Client: The target is the PspA-associated domain-containing protein: MIIRIMGEGQFDVENVDQDLLQKYDNQVEDAVNAGNEEAARTALKALHEYVTANGKAVADDYLGSSDVVIPFVDATLAEIAELLTGEGFIPDPA

The starting binder is: NNEFDKVIKKLFKFFFKKVEELGVDNYRFMTNIFLDLVKTYSKPLEKGLITLEEFENAMLKEQLKILEIFEKRRRKRRKKKKQKQ

Consultant: Every structure here is predicted, and every verdict on binding is computed from those structures rather than measured.

Client: Would the binder replacements N32I, L49I and R74I together be expected to raise or lower binding relative to the start?

Consultant: Lower it, most likely, so the start remains the running best. I32 still rests against target F72, and I49 against target D61, but uncharged I74 loses arginine's salt bridge to target E82. Binder F29 and D36 also leave F72. The lost charge pair is a plausible cause, though it isn't isolated.

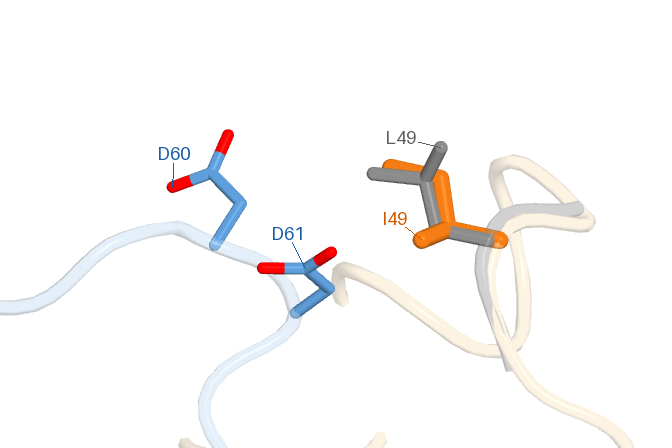
Binder L49I beside target D60 and D61, with the old side chain gray, the new one orange and target residues blue. The close-ups each come from a single predicted structure, whose polar contacts are dashed; the description keeps to bonds found in a majority of the models.

Client: Does L37Q disrupt the binder's association with the target?

Consultant: Yes, association is predicted to suffer. In the binder's second helix, L37 lies against target R4, which glutamine only grazes. Binder F29, N32 and D36 also lose contact with target F72. A polar amide may fit poorly where a hydrophobic side chain sat.

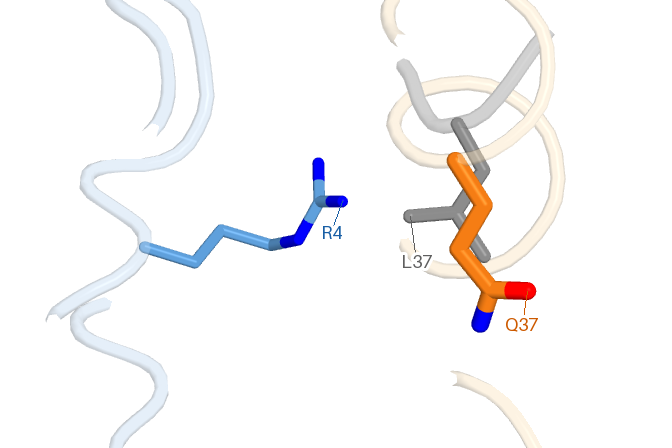
Binder L37Q beside target R4.

Client: Rate L49K as positive, negative or null for affinity.

Consultant: Null, most likely, so it isn't kept. Lysine in this binder loop preserves the contact with target D61 and adds a salt bridge to target D60. The charge suits that acidic loop, but the cost of shedding water may cancel the benefit.

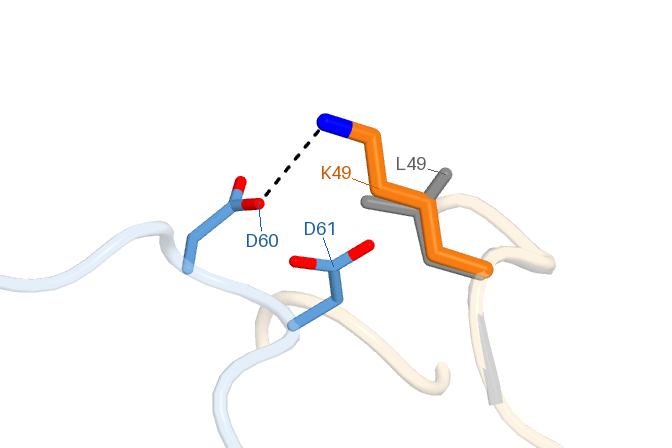
Binder L49K with target D60 and D61.

Client: Does the E62G variant show enhanced affinity over the running best?

Consultant: No, predicted affinity is diminished. From the binder's third helix, E62 forms a salt bridge with target R4, lies against S65 and hydrogen-bonds to the side chain and backbone of S66. Glycine merely brushes S65, and binder L37 and Y41 lose their R4 contacts too. The glutamate probably organizes this polar network, and glycine may also loosen the helix.

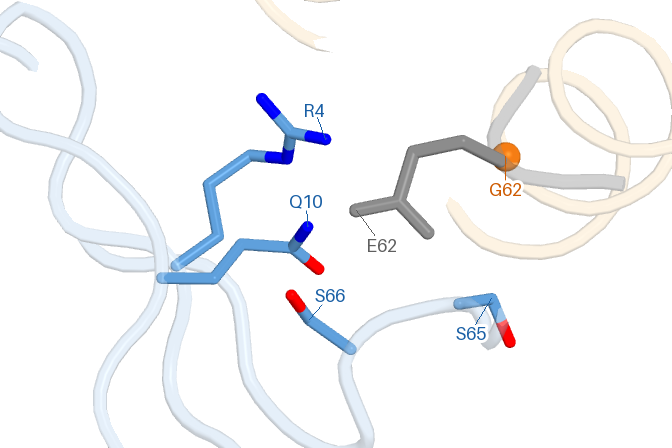
Binder E62G with target R4, Q10, S65 and S66.

Client: What's the effect of N1S on binding?

Consultant: Positive, by prediction, and this variant becomes the running best. Neither asparagine nor serine at the binder's N-terminus makes a lasting contact with the target, so the contacts don't explain the gain.

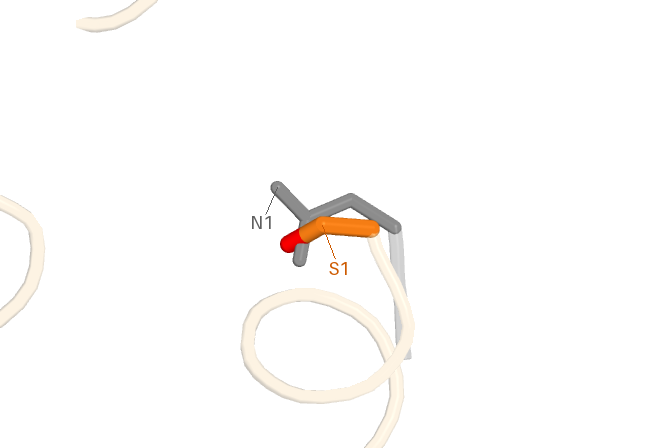
Binder N1S, with no target residue near enough to draw.

Client: Does binding survive L37Y intact?

Consultant: No, it is expected to weaken. Tyrosine meets target R4 as leucine does, but the binder loses packing elsewhere: F29 on target F72, A58 on target L63 and E62 on R4. The larger ring may nudge its neighbours out of place.

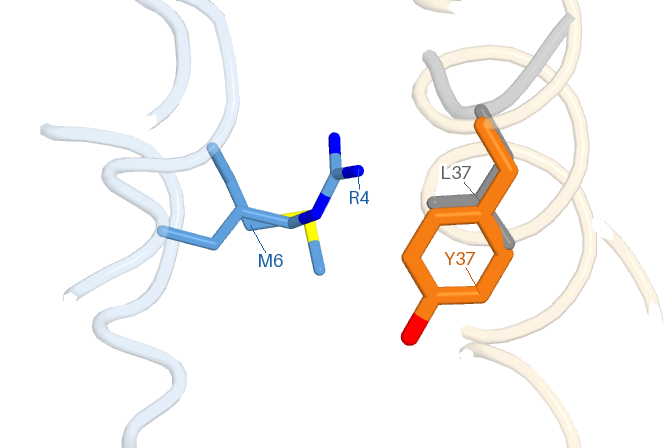
Binder L37Y with target R4 and M6.

Client: Relative to the running best, would P44A, E54R and A58L raise or lower binding?

Consultant: Lower it sharply, according to the prediction. Binder P44 rests on target D60, whereas alanine only skims D61 and L63. Binder E54 and A58 both touch target L63; afterwards L58 still does, but R54 has no stable partner. Lost packing, reversed charge or crowding could each contribute.

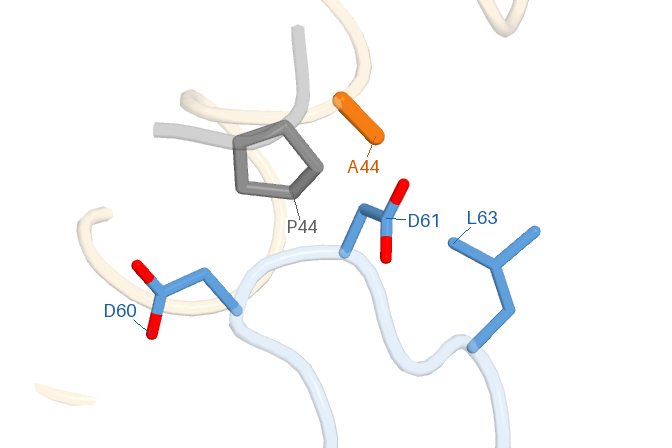
Binder P44A with target D60, D61 and L63.

Client: Does D36L disrupt association?

Consultant: Yes, modelled association is severely disrupted. Leucine keeps this second-helix position against target M6 and F72, but cannot make aspartate's hydrogen bond to the backbone of target G7. Binder N26 also loses its hydrogen bond to target E79. Despite its hydrophobic neighbours, position 36 seems to need a polar group.

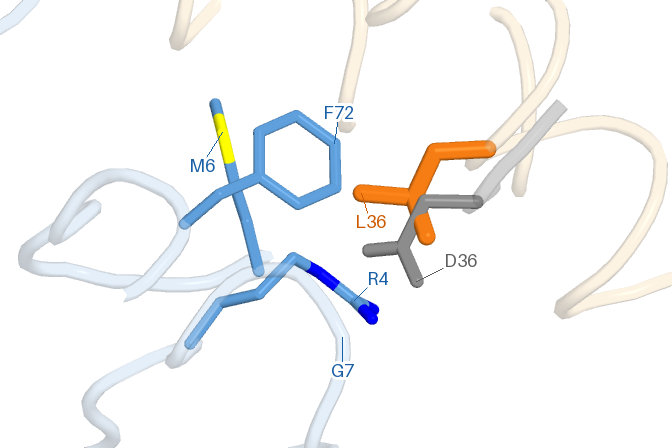
Binder D36L with target R4, M6, G7 and F72.

Client: How do I33A, E54R and A58T together rate for affinity: positive, negative or null?

Consultant: Strongly negative, the predictions say. Binder I33 packs against target M6, which alanine hardly reaches. R54 has little of glutamate's contact with target L63, although T58 still meets it. Binder E62 also loses packing against target R4 and S66. Thinner hydrophobic contact may matter, but no single replacement can be blamed.

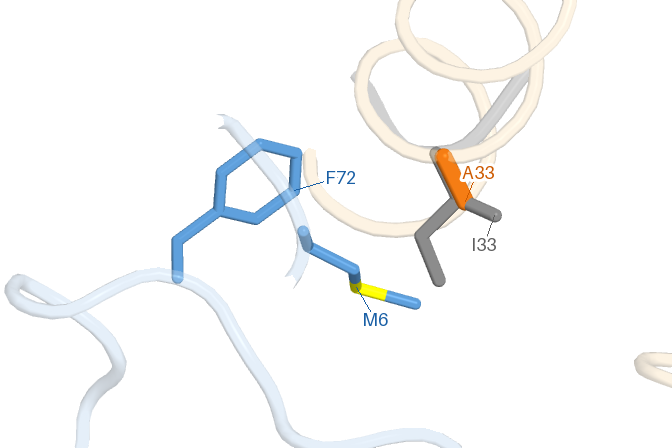
Binder I33A with target M6 and F72.

Client: Does the variant with N32V, K47S and R73W show enhanced affinity?

Consultant: No, computed affinity is diminished. V32 stays on target F72, and W73 settles against target A81 and E82, where arginine made only glancing contacts. However, S47 gives up the salt bridge to target D60, and binder R77 loses its bridge to E82. Those losses may outweigh the added packing.

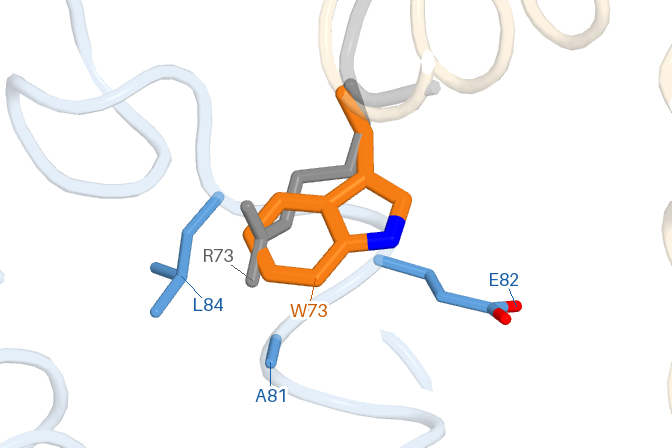
Binder R73W with target A81, E82 and L84.

Client: What's the effect of I50V, K61N and R73K on binding?

Consultant: Positive, as modelled, and all three join N1S in the running best. Where R73 only brushed the target, K73 hydrogen-bonds to the backbone of A81 and L84 and lies against E82. Lysine's amine could suit the exposed carbonyls at the end of that target helix. V50 keeps target L63 but leaves D61, and N61 loses a hydrogen bond to the L63 backbone. Meanwhile, binder Y41 gains hydrogen bonds to target Q10 and the G64 backbone. The credit belongs to the combination.

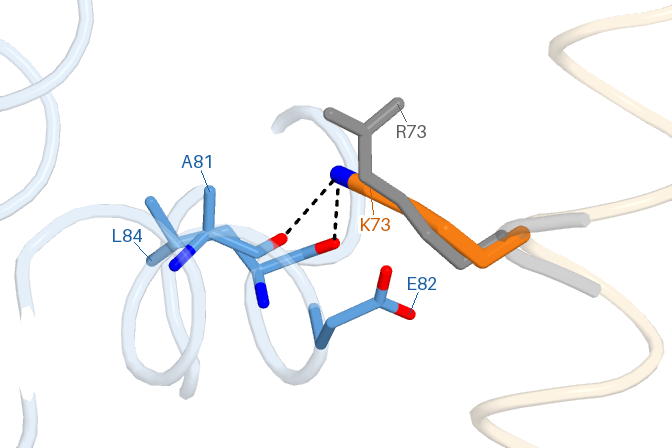
Binder R73K with target A81, E82 and L84.

Client: Does binding survive N32A intact?

Consultant: Yes, predicted binding is about the same, and the running best keeps N32. Alanine touches target F72 as asparagine does, suggesting that the amide adds little here.

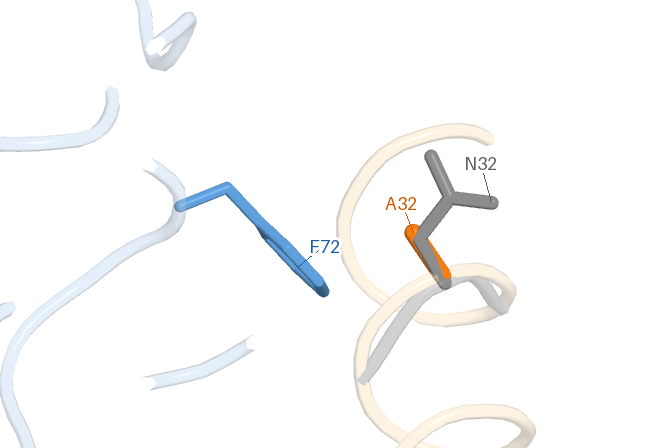
Binder N32A beside target F72.

Client: Would L37I be expected to raise or lower binding?

Consultant: Neither; it would likely leave binding unchanged, so L37 stays. Isoleucine scarcely reaches target R4, binder Y41 loses its hydrogen bond to R4, and binder F29 leaves target F72, all without evident cost. Alongside glutamine and tyrosine, this suggests that a medium-sized aliphatic side chain matters more here than the R4 contact itself.

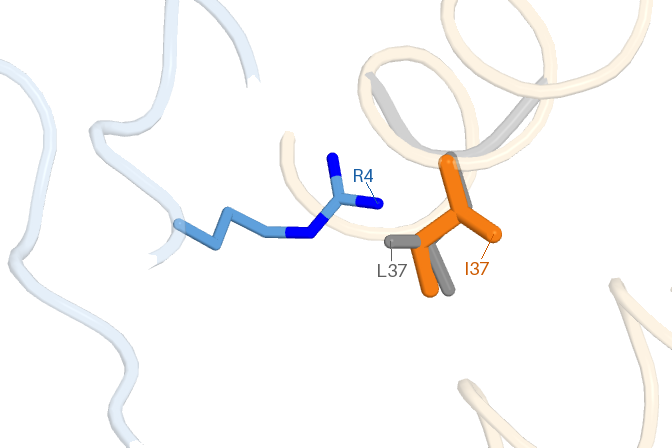
Binder L37I beside target R4.

Client: Do M30Y, I33A and K65V disrupt association?

Consultant: Yes, the predicted disruption is large. Y30 adds a hydrogen bond to target E82 where methionine had no regular partner. But A33 largely withdraws from target M6, and V65 from target S65, while binder Y41 loses its bond to target Q10. The new bond apparently cannot offset the other changes.

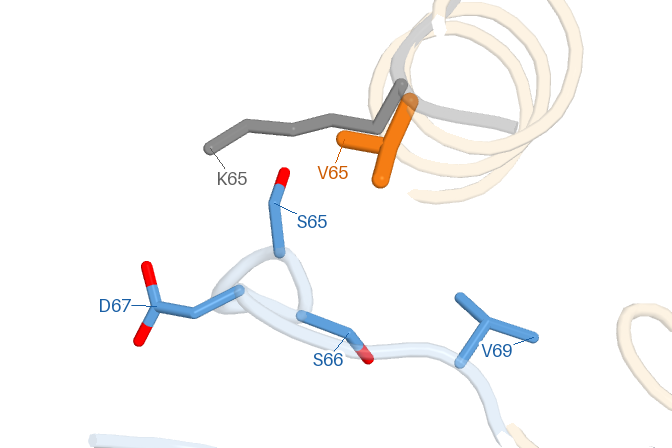
Binder K65V with target S65, S66, D67 and V69.

Client: Rate V19A, M30Y and I33A together as positive, negative or null for affinity.

Consultant: Negative, by a wide predicted margin. Binder positions 19 and 30 make no lasting target contact before or after, and this time A33 still reaches target M6. Elsewhere, binder F29 and D36 leave target F72, and N26 loses its bond to target E79. Trimming V19 in the first helix might disturb the binder's own packing, but the replaced residues' contacts don't explain the drop.

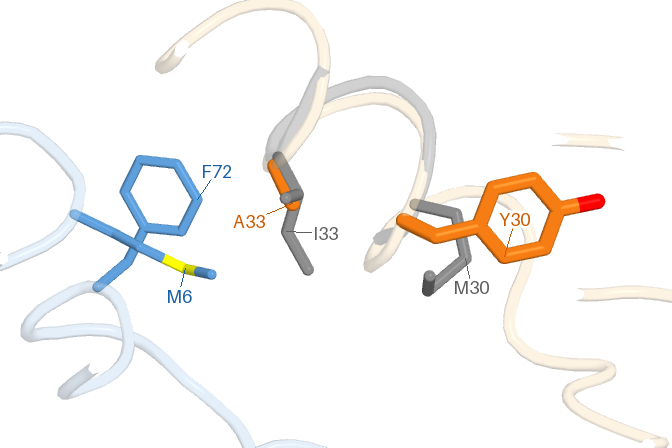
Binder I33A and M30Y with target M6 and F72.

Client: Does the variant with N32A, I33A and M59V show enhanced affinity over the running best?

Consultant: No, it is expected to be diminished. A32 stays against target F72, A33 barely reaches target M6, and binder position 59 has no stable target contact either way. Since N32A alone is neutral, suspicion falls on I33A or M59V. Every variant so far with I33A fares worse, which implicates it without isolating it.

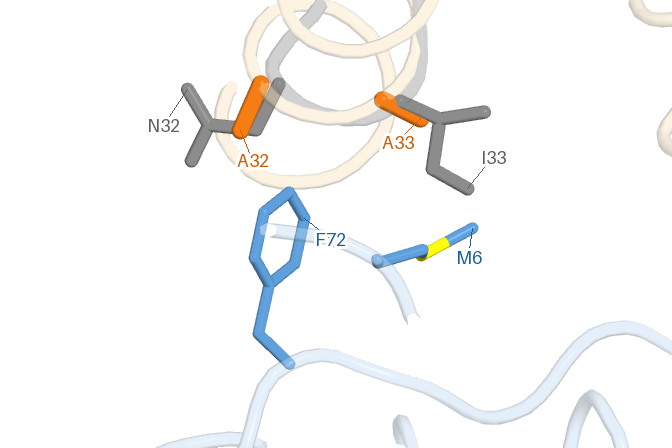
Binder I33A and N32A with target M6 and F72.

Client: What's the effect of D36N, T40D and Y41D on binding?

Consultant: Negative, by prediction. D40 and D41 each form a salt bridge with target R4 in place of a hydrogen bond. Yet D41 lacks tyrosine's contacts with target Q10, L63 and G64. N36 retains target F72 but loses the R4 salt bridge, the M6 packing and the G7 backbone bond. Extra charge around R4 seems a poor exchange for that varied network.

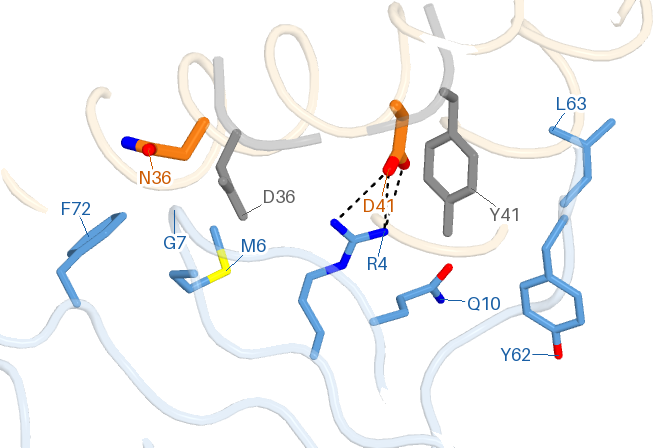
Binder D36N and Y41D with target R4, M6, G7, Q10, L63 and F72.

Client: Which design comes out best overall?

Consultant: The one carrying N1S, I50V, K61N and R73K. It is predicted to bind better than the start, with a confidently modelled interface. Its sequence is: SNEFDKVIKKLFKFFFKKVEELGVDNYRFMTNIFLDLVKTYSKPLEKGLVTLEEFENAMLNEQLKILEIFEKKRRKRRKKKKQKQ

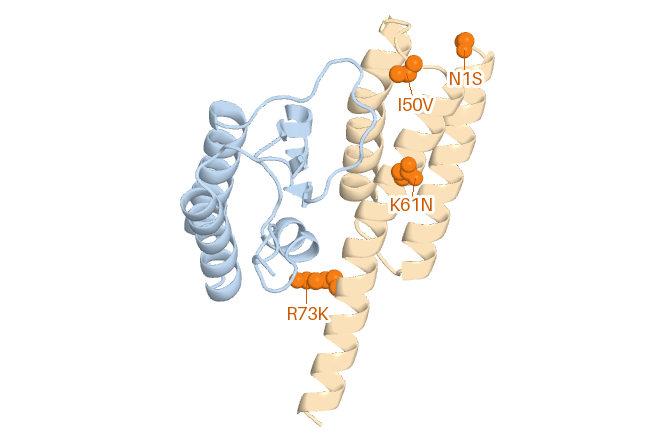
The whole final complex, with the target pale blue, the binder pale orange and side chains that differ from the start as orange spheres.

Client: What does this target want from a binder?

Consultant: The predictions favor a polar network around target R4, bordered by hydrophobic packing. The clearest evidence is for two acidic binder residues: D36, which reaches target R4 and the G7 backbone, and E62, which links target R4 and S66. Binder position 37 does best with leucine or isoleucine. Combined replacements suggest, less firmly, keeping a substantial hydrophobic side chain at 33 against target M6, and tyrosine at 41 for target Q10, L63 and G64.

At the edges, the favored design pairs binder K47 with target D60, pairs R74 and R77 with target E82, and offers K73 to the backbone of target A81 and L84. Binder position 32 tolerates alanine and 49 tolerates lysine, without gain.

The predictions argue against leucine at 36, glycine at 62, glutamine or tyrosine at 37, and the combinations containing I33A or E54R. They also discourage adding a salt bridge or an aromatic contact at the expense of the existing network.